Target, the lipopolysaccharide core heptose(I) kinase RfaP from Anaerohalosphaera lusitana (possibly a single domain of it): MLAEHDLNAPPVVAVGELKLGPFVLENFTFTEAVNHAPDLYEHVQAFAKSSSHLERRSFIEQLGETIGRMHATNISHGDLRPGNVLARKTDDRWQFFFLDNERTRKYMRIPRKLILKNLVQINMLHSDVLSSTDRMRFFKAYLRSNPKLVPERKLIARKSAQRTAERLNKKKHK

Starting binder, a nanobody of 113 residues: QVQLQESGGGLVQAGGSLRLSCAASGNTVGEHNNGWYRQAPGKEREFVAAIFASGSILYADSVKGRFTISRDNAKNTVYLQMNSLKPEDTAVYYCASIDIDYWGQGTQVTVSS

Predicted complex (target, then binder):
């Protein structure tokens, strides 16, 4: 599905509707490259310990743009949590790989509830790891690639932040 | 400084056509994501159409097949051709350079039945 839409966007590496994990593995080197791609949790932890503000900012913005483009083409990832997003840097650009796509769907018009679900899932990091500035950068980049949501940006930001905080608090008490 | 100026609005009969223009200065329209939004009195601003720096185009469902967004890089201008206009298209139309968050002042479009 993602490959069929060819967004002409290098940051989006298509992972089809097939339940075979990463798309199009032609040789061991391509599989190994995906295996050597850290997930989003690992990247964010590394950036939290690094002094490289420019790379951190670029990563967050490119992630936001990629997810925004996915939703702008009416595609919802079935389980868009940070552990299901792998990333590696190629030629000063980030490639993102989306795992666990068995519930990924293309819609005629993506429901707002599924947009919110994906935004909350990707945002399930502790506040100690991501700053409010980082979350704002992500969302601004997301809106740049999903212009249909710009008029609703305040409502979506508020609902996403509220639900993320509720889930983080619930997880903390368990 | 980036400035966006809309023109081409006005009064038109239902079924008629208008072409809106968004002339930009201080930036290059081909390097940015540009869009049109509209706001009717008492309603929320809504998305109409976008043309990305890549050349990709996106429309709201309510305008597909009737409206066409385009740009002319030589004139540094983004256009919205609006055909088969309906009374519900009556609104102030805003041009935006989405990726850098600049907006025009808007142009009124009124479609009479």
């Amino acid at each position: 599905m993602l490959a069929e839409h060819d967004l002409n966007a290098p940051p989006v590496v298509a992972v089809g509707e097939l339940k075979l994990g990463p798309f199009v593995l032609e040789n061991f080197t391509f599989t190994e490259a995906v295996n050597h791609a850290p997930d989003l949790y690992e990247h964010v932890q590394a950036f939290a310990k690094s002094s490289s503000h420019l790379e951190r900012r670029s990563f967050i913005e490119q992630l936001g743009e990629t997810i925004g483009r996915m939703h702008a083409t009416n595609i919802s990832h079935g389980d868009l949590r940070p552990g299901n997003v792998l990333a590696r840097k190629t030629d000063d650009r980030w490639q993102f790989f989306f795992l666990d796509n068995e519930r990924t769907r293309k819609y005629m018009r993506i429901p707002r509830k599924l947009i919110l679900k994906n935004l909350v899932q990707i945002n399930m990091l502790h506040s100690d790891v991501l700053s409010s500035t980082d979350r704002m950068r992500f969302f601004k980049a997301y809106l740049r690639s999903n212009p249909k949501l710009v008029p609703e940006r305040k409502l979506i930001a508020r609902k996403s932040a509220q639900r993320t905080a509720e889930r983080l608090n619930k997880k903390k008490h368990k | 400084q980036v400035q966006l100026q809309e023109s081409g609005g006005g009064l038109v009969q239902a079924g008629g056509s208008l072409r809106l223009s968004c002339a930009a200065s201080g930036n290059t329209v081909g390097e940015h994501n540009n869009g049109w939004y509209r706001q009717a009195p008492g309603k929320e601003r809504e998305f109409v159409a976008a043309i990305f720096a890549s050349g990709s185009i996106l429309y709201a469902d309510s305008v597909k097949g009737r409206f066409t967004i385009s740009r002319d890089n030589a004139k540094n201008t983004v256009y919205l051709q609006m055909n088969s206009l309906k009374p519900e298209d009556t609104a102030v139309y805003y041009c935006a350079s989405i990726d850098i968050d600049y907006w025009g002042q808007g142009t009124q479009v009124t479609v009479s039945s």

The site is a mostly helical patch of RfaP, where Leu143, Pro147, Val150 and the loop residue Pro151 offer nonpolar surface among the positive side chains of Arg69, Lys140, Arg144, Lys148 and Arg153. Nothing here has been tested in an assay: the structures and all effects on binding are a model's predictions.

Residues are numbered sequentially along each chain, not by an antibody scheme. At the start, the binder's Phe47, Ala50, Phe52, Leu58 and Ile98 surround the target's Pro147. Binder Tyr37 hydrogen-bonds to that proline's backbone and, like Trp103, rests against target Val150. Binder Asn33 hydrogen-bonds to the backbone of target Arg144, a residue that binder Asp99 also touches. Every mutation below is in the binder, and each variant is compared with the parent sequence, the best design up to that point.

Phe52Tyr, in CDR2, is predicted to boost binding. The phenylalanine lies against the target's Ser145 and Pro147. Tyrosine keeps those contacts, adds packing against target Arg69, and hydrogen-bonds to both Arg69 and the Ser145 backbone. Elsewhere, binder Asp61 gains a salt bridge to target Arg109. The likely lesson is that a ring at the edge of a nonpolar patch can use a hydroxyl to reach polar neighbors. This variant becomes the parent sequence.

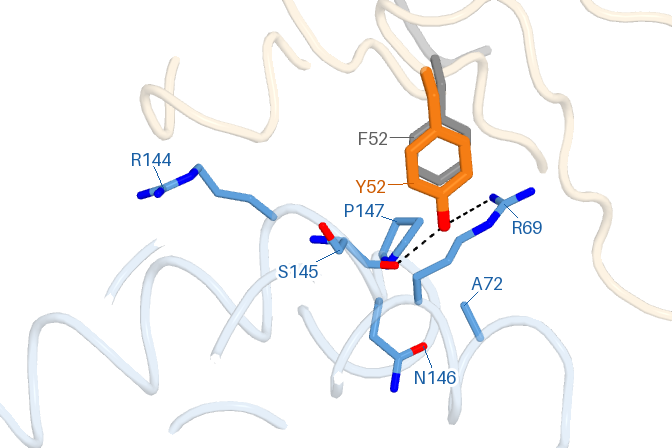
Phe52Tyr beside target Arg69, Ser145 and Pro147, with the old side chain in gray, the new one in orange and target residues in blue. The close-ups each come from a single predicted structure, whose polar contacts are dashed; the discussion ignores those that don't recur across predictions.

Ala50Ser + Tyr59Phe is predicted to be strongly deleterious. In the parent sequence, Ala50 sits against target Pro147, while Tyr59 only grazes target Lys148. The variant has no reliable bound arrangement, so its contacts cannot be read. A hydroxyl pressed against the proline ring could be costly, but the two mutations cannot be separated, and both are dropped.

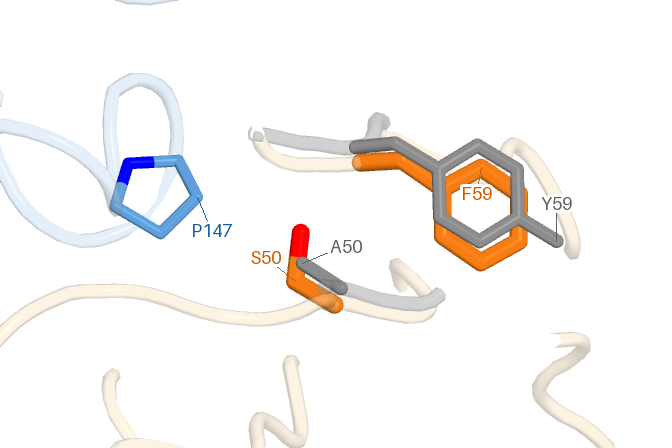
The Ala50Ser + Tyr59Phe variant near target Pro147.

Asp99Tyr, in CDR3, is predicted to diminish binding sharply. Both side chains lie against target Arg144, so the contacts alone do not explain the loss. Perhaps a bulky ring is hard to accommodate in this part of the loop. Asp99 stays.

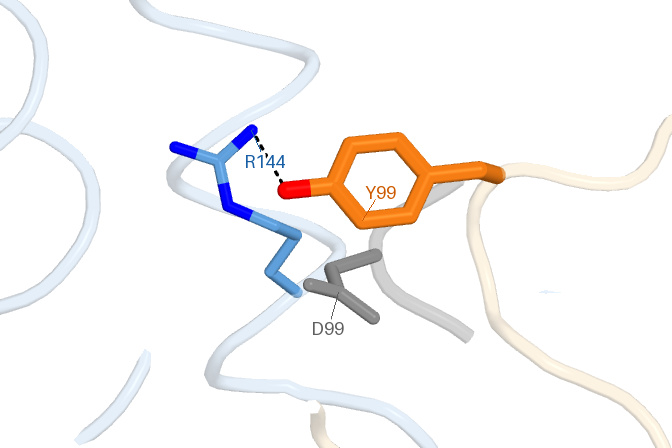
Asp99Tyr beside target Arg144, with the old binder laid onto the new pose.

Ala50Gly is predicted to be very harmful. It removes just the methyl group that meets target Pro147, yet the model can no longer place the binder with confidence. That methyl probably fills a small space against the ring, and glycine may also loosen the binder's strand. The alanine is kept.

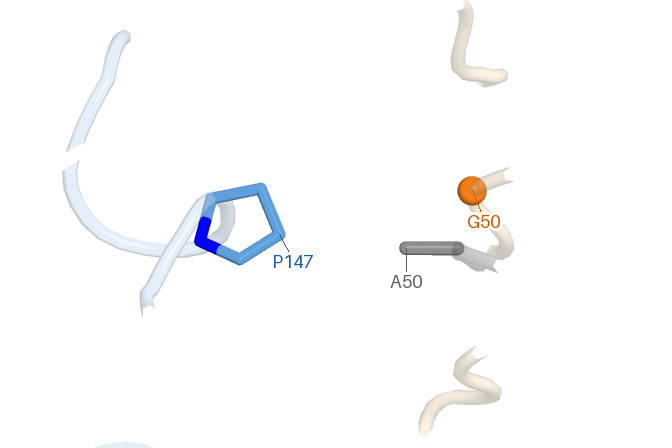
Ala50Gly next to target Pro147.

Asn33Arg, in CDR1, is predicted to weaken binding greatly. The asparagine hydrogen-bonds to the backbone of target Arg144, whereas the arginine variant finds no dependable pose. A long, positive side chain plausibly suits neither the close approach to the backbone nor the target's own charge. It is not carried forward.

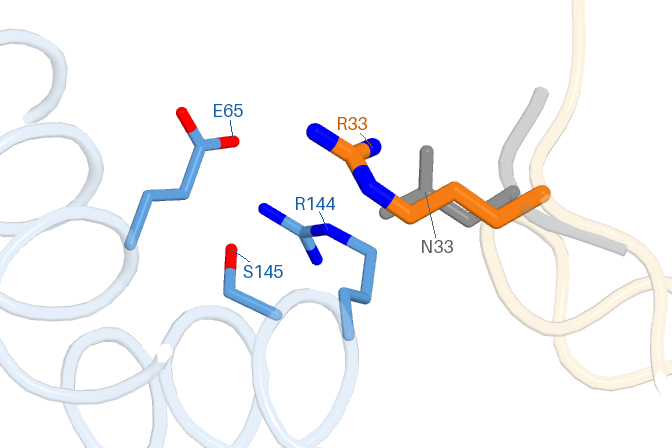
Asn33Arg with target Glu65, Arg144 and Ser145.

For Leu58Thr, the predicted effect is severely deleterious. In the parent sequence, this CDR2 leucine spans the target's Ala72, Pro147 and Lys148; with threonine, the docking becomes uncertain. The shorter, more polar residue presumably cannot cover the same nonpolar surface, which includes the hydrocarbon stem of the lysine. Leu58 remains.

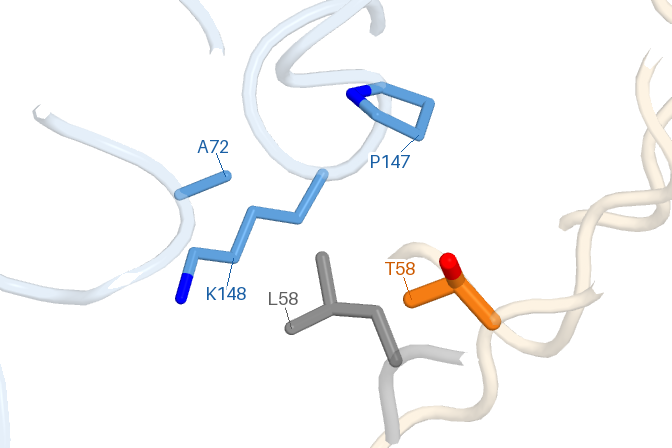
Leu58Thr among target Ala72, Pro147 and Lys148.

Ser56Asn + Asp99Tyr is predicted to be highly harmful. Ser56 makes only glancing contact with target Arg69, and Asp99 leans on target Arg144. No trustworthy complex emerges once they are replaced. Asp99Tyr alone already carries a large predicted penalty, so this discarded pair says little about Ser56Asn.

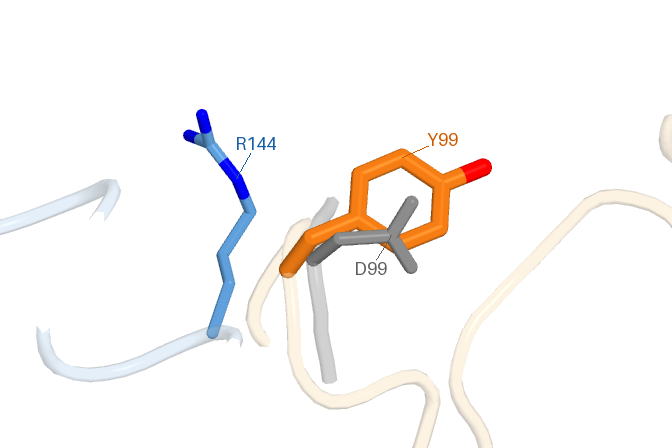
Asp99Tyr near target Arg144, with the variant laid onto the earlier design's pose.

Ala50Gly + Tyr52Leu is predicted to diminish binding drastically. The pair removes the methyl against target Pro147, along with the ring and hydroxyl that engage target Arg69 and Ser145, and the binder's position is left unresolved. Ala50Gly could account for this by itself, so the cost of leucine at 52 is unknown. Neither mutation is kept.

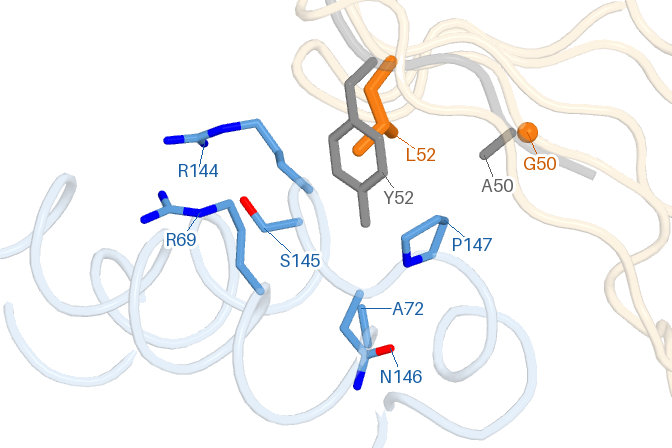
Ala50Gly + Tyr52Leu with target Arg69, Ser145, Pro147 and their neighbors.

The prediction for Tyr52Val + Leu58Phe is strongly deleterious. Both original residues touch target Pro147, and the variant yields no convincing pose. Valine cannot supply the tyrosine's side-chain hydrogen bonds, and phenylalanine may fit poorly where leucine lies by target Ala72 and Lys148. Either or both could be responsible, and the parent sequence stands.

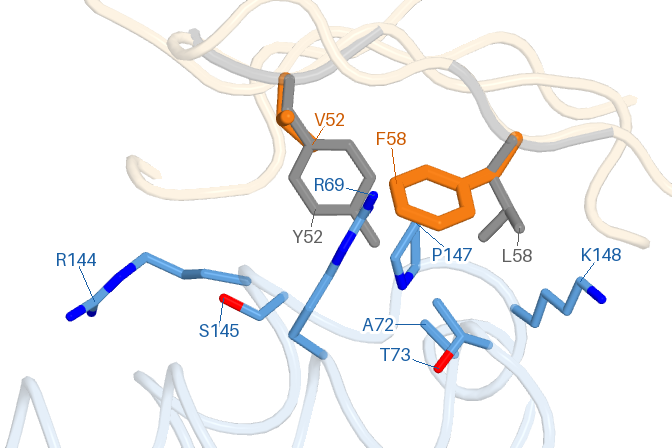
Tyr52Val + Leu58Phe near target Arg69, Ala72, Pro147 and Lys148, with the variant laid onto the earlier design's pose.

Asn33Thr + Ala53Thr is predicted to be beneficial. Thr33 preserves the hydrogen bond to the backbone of target Arg144 and also packs against that residue, as suits a compact side chain with both a hydroxyl and a methyl. Position 53 has no consistent target contact before or after. The contacts point toward Thr33, though no variant isolates it. Both mutations enter the parent sequence.

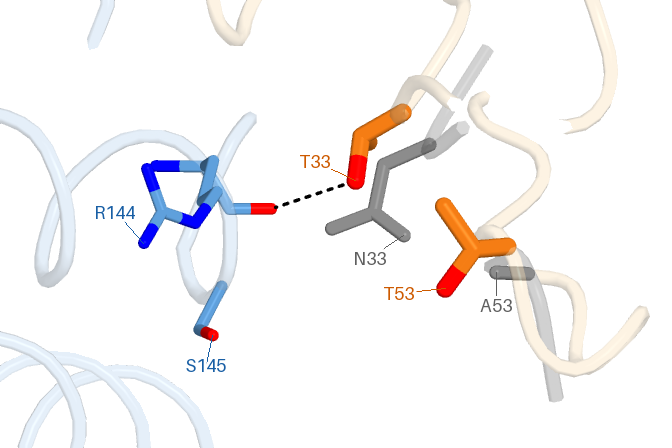
Asn33Thr + Ala53Thr with target Arg144 and Ser145.

Asp99Glu is predicted to be neutral. The longer acid keeps the packing against target Arg144 and adds a salt bridge to it. Meanwhile, binder Ile98 leaves Arg144 and picks up target Leu143 and Val150. These shifts may offset each other, or the salt bridge may be worth little in competition with water. The parent sequence keeps its aspartate.

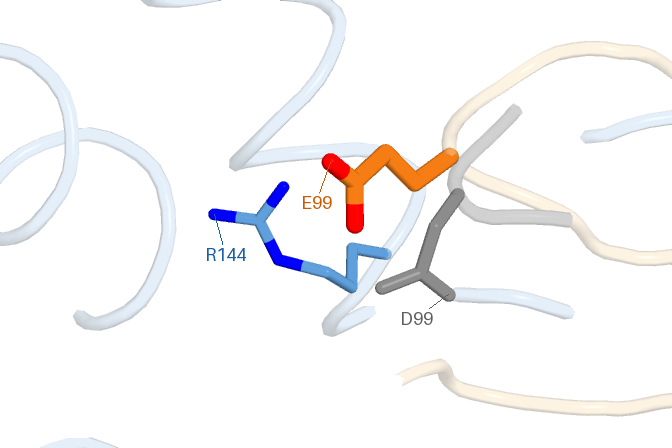
Asp99Glu beside target Arg144.

Leu58Arg + Tyr59Arg is predicted to be harmful. Where leucine packs against target Pro147 and Lys148, Arg58 brings a positive charge close to the lysine, and Arg59 makes no lasting contact. Binder Thr33 loses its hydrogen bond to the target backbone, Ala50 comes off Pro147, and Tyr52 shifts from target Arg69 toward Arg144. Repulsion and lost packing are plausible causes, although the mutations are not separated. The pair is set aside.

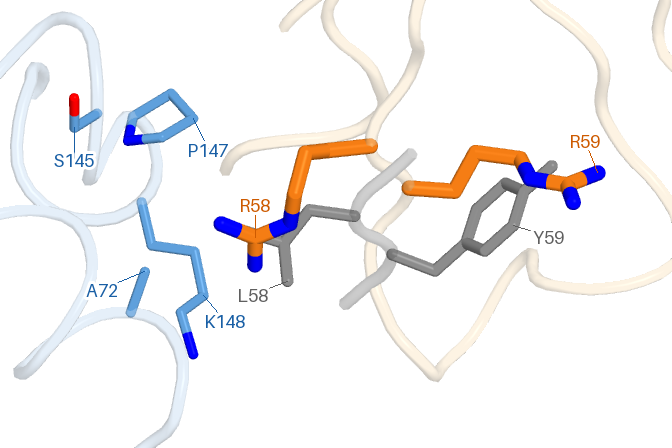
Leu58Arg + Tyr59Arg with target Ala72, Ser145, Pro147 and Lys148.

Asp101Glu, in CDR3, is predicted to be harmless, with no real gain. Asp101 forms a salt bridge with target Arg153, while the glutamate has no stable partner on the target. Binder Ile98 also loses contact with target Arg144. Neither interaction appears essential, and the parent sequence is unchanged.

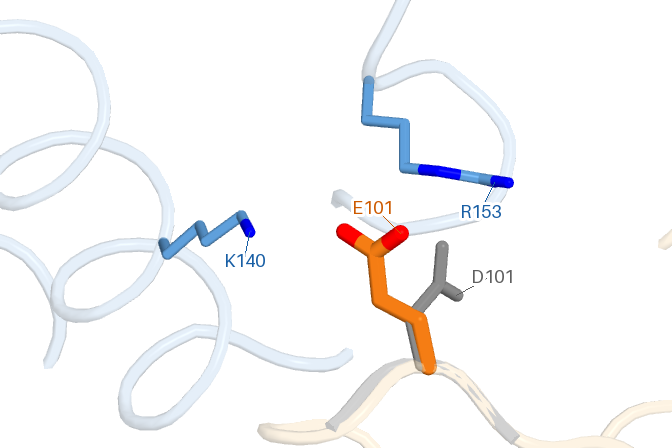
Asp101Glu near target Lys140 and Arg153.

His32Asp + Asp99Gly is predicted to be helpful. His32 has no regular contact with the target, and Asp32 just brushes Arg144. Gly99 gives up the aspartate's packing on that arginine, only skimming it and target Lys140, while binder Ile98 gains contact with target Leu143. Glycine may let CDR3 settle closer as Asp32 supplies negative charge near the arginine, but neither can be credited alone. This variant becomes the parent sequence.

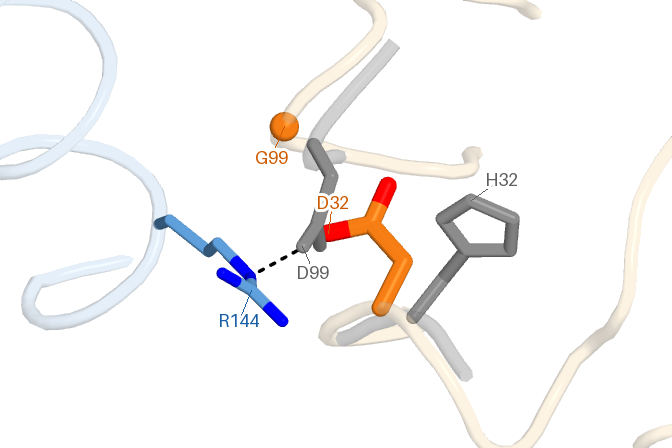
His32Asp + Asp99Gly around target Arg144.

Ser54Gly + Ile98Leu is predicted to be roughly neutral. Position 54 stays clear of sustained target contact. Leu98 retains the isoleucine's contacts with target Arg144 and Pro147 and trades Leu143 for Val150, apparently an even exchange of nonpolar surface. The pair is not adopted.

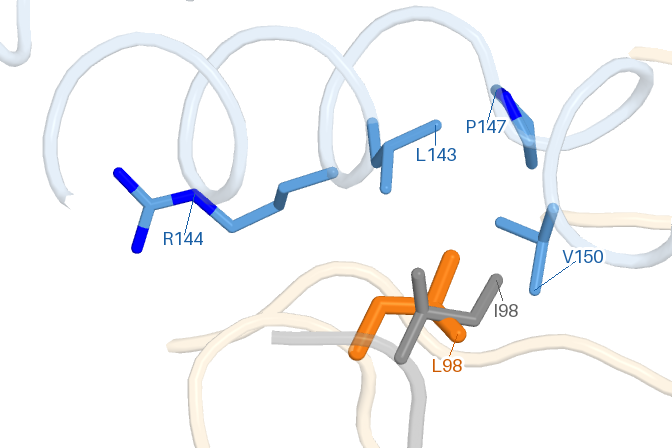
Ile98Leu among target Leu143, Arg144, Pro147 and Val150.

The best design overall carries His32Asp + Asn33Thr + Phe52Tyr + Ala53Thr + Asp99Gly. It is predicted to bind far better than the starting nanobody, with a confidently modelled interface.

Final sequence: QVQLQESGGGLVQAGGSLRLSCAASGNTVGEDTNGWYRQAPGKEREFVAAIYTSGSILYADSVKGRFTISRDNAKNTVYLQMNSLKPEDTAVYYCASIGIDYWGQGTQVTVSS

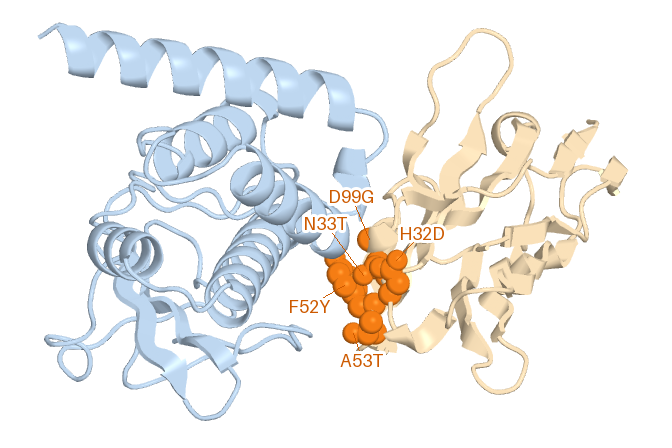
The final complex, with the target in pale blue, the binder in pale orange and side chains that differ from the start as orange spheres.

For this target, the predictions favor a close nonpolar fit around Pro147, made by the binder's Phe47, a small Ala50, Tyr52, Leu58 and a branched aliphatic residue at 98. Binder Tyr37 and Trp103 extend the cover to target Val150, though they and Phe47 are never varied. Around that core, the favored groups are those that reach the target's backbone: Tyr37 to Pro147, a compact Thr33 to Arg144, and Tyr52 to Ser145. In the final model, Tyr52 still packs against target Arg69 but no longer hydrogen-bonds to it.

Salt bridges seem to matter less, since gaining one at binder position 99 or losing one at 101 leaves predicted binding about the same, while Gly99 together with Asp32 improves it. The predictions argue against glycine at 50, threonine at 58, tyrosine at 99 and arginine at 33. With less certainty, because the evidence comes from paired mutations, they also discourage serine at 50, losing the ring at 52, and positive charge facing target Lys148.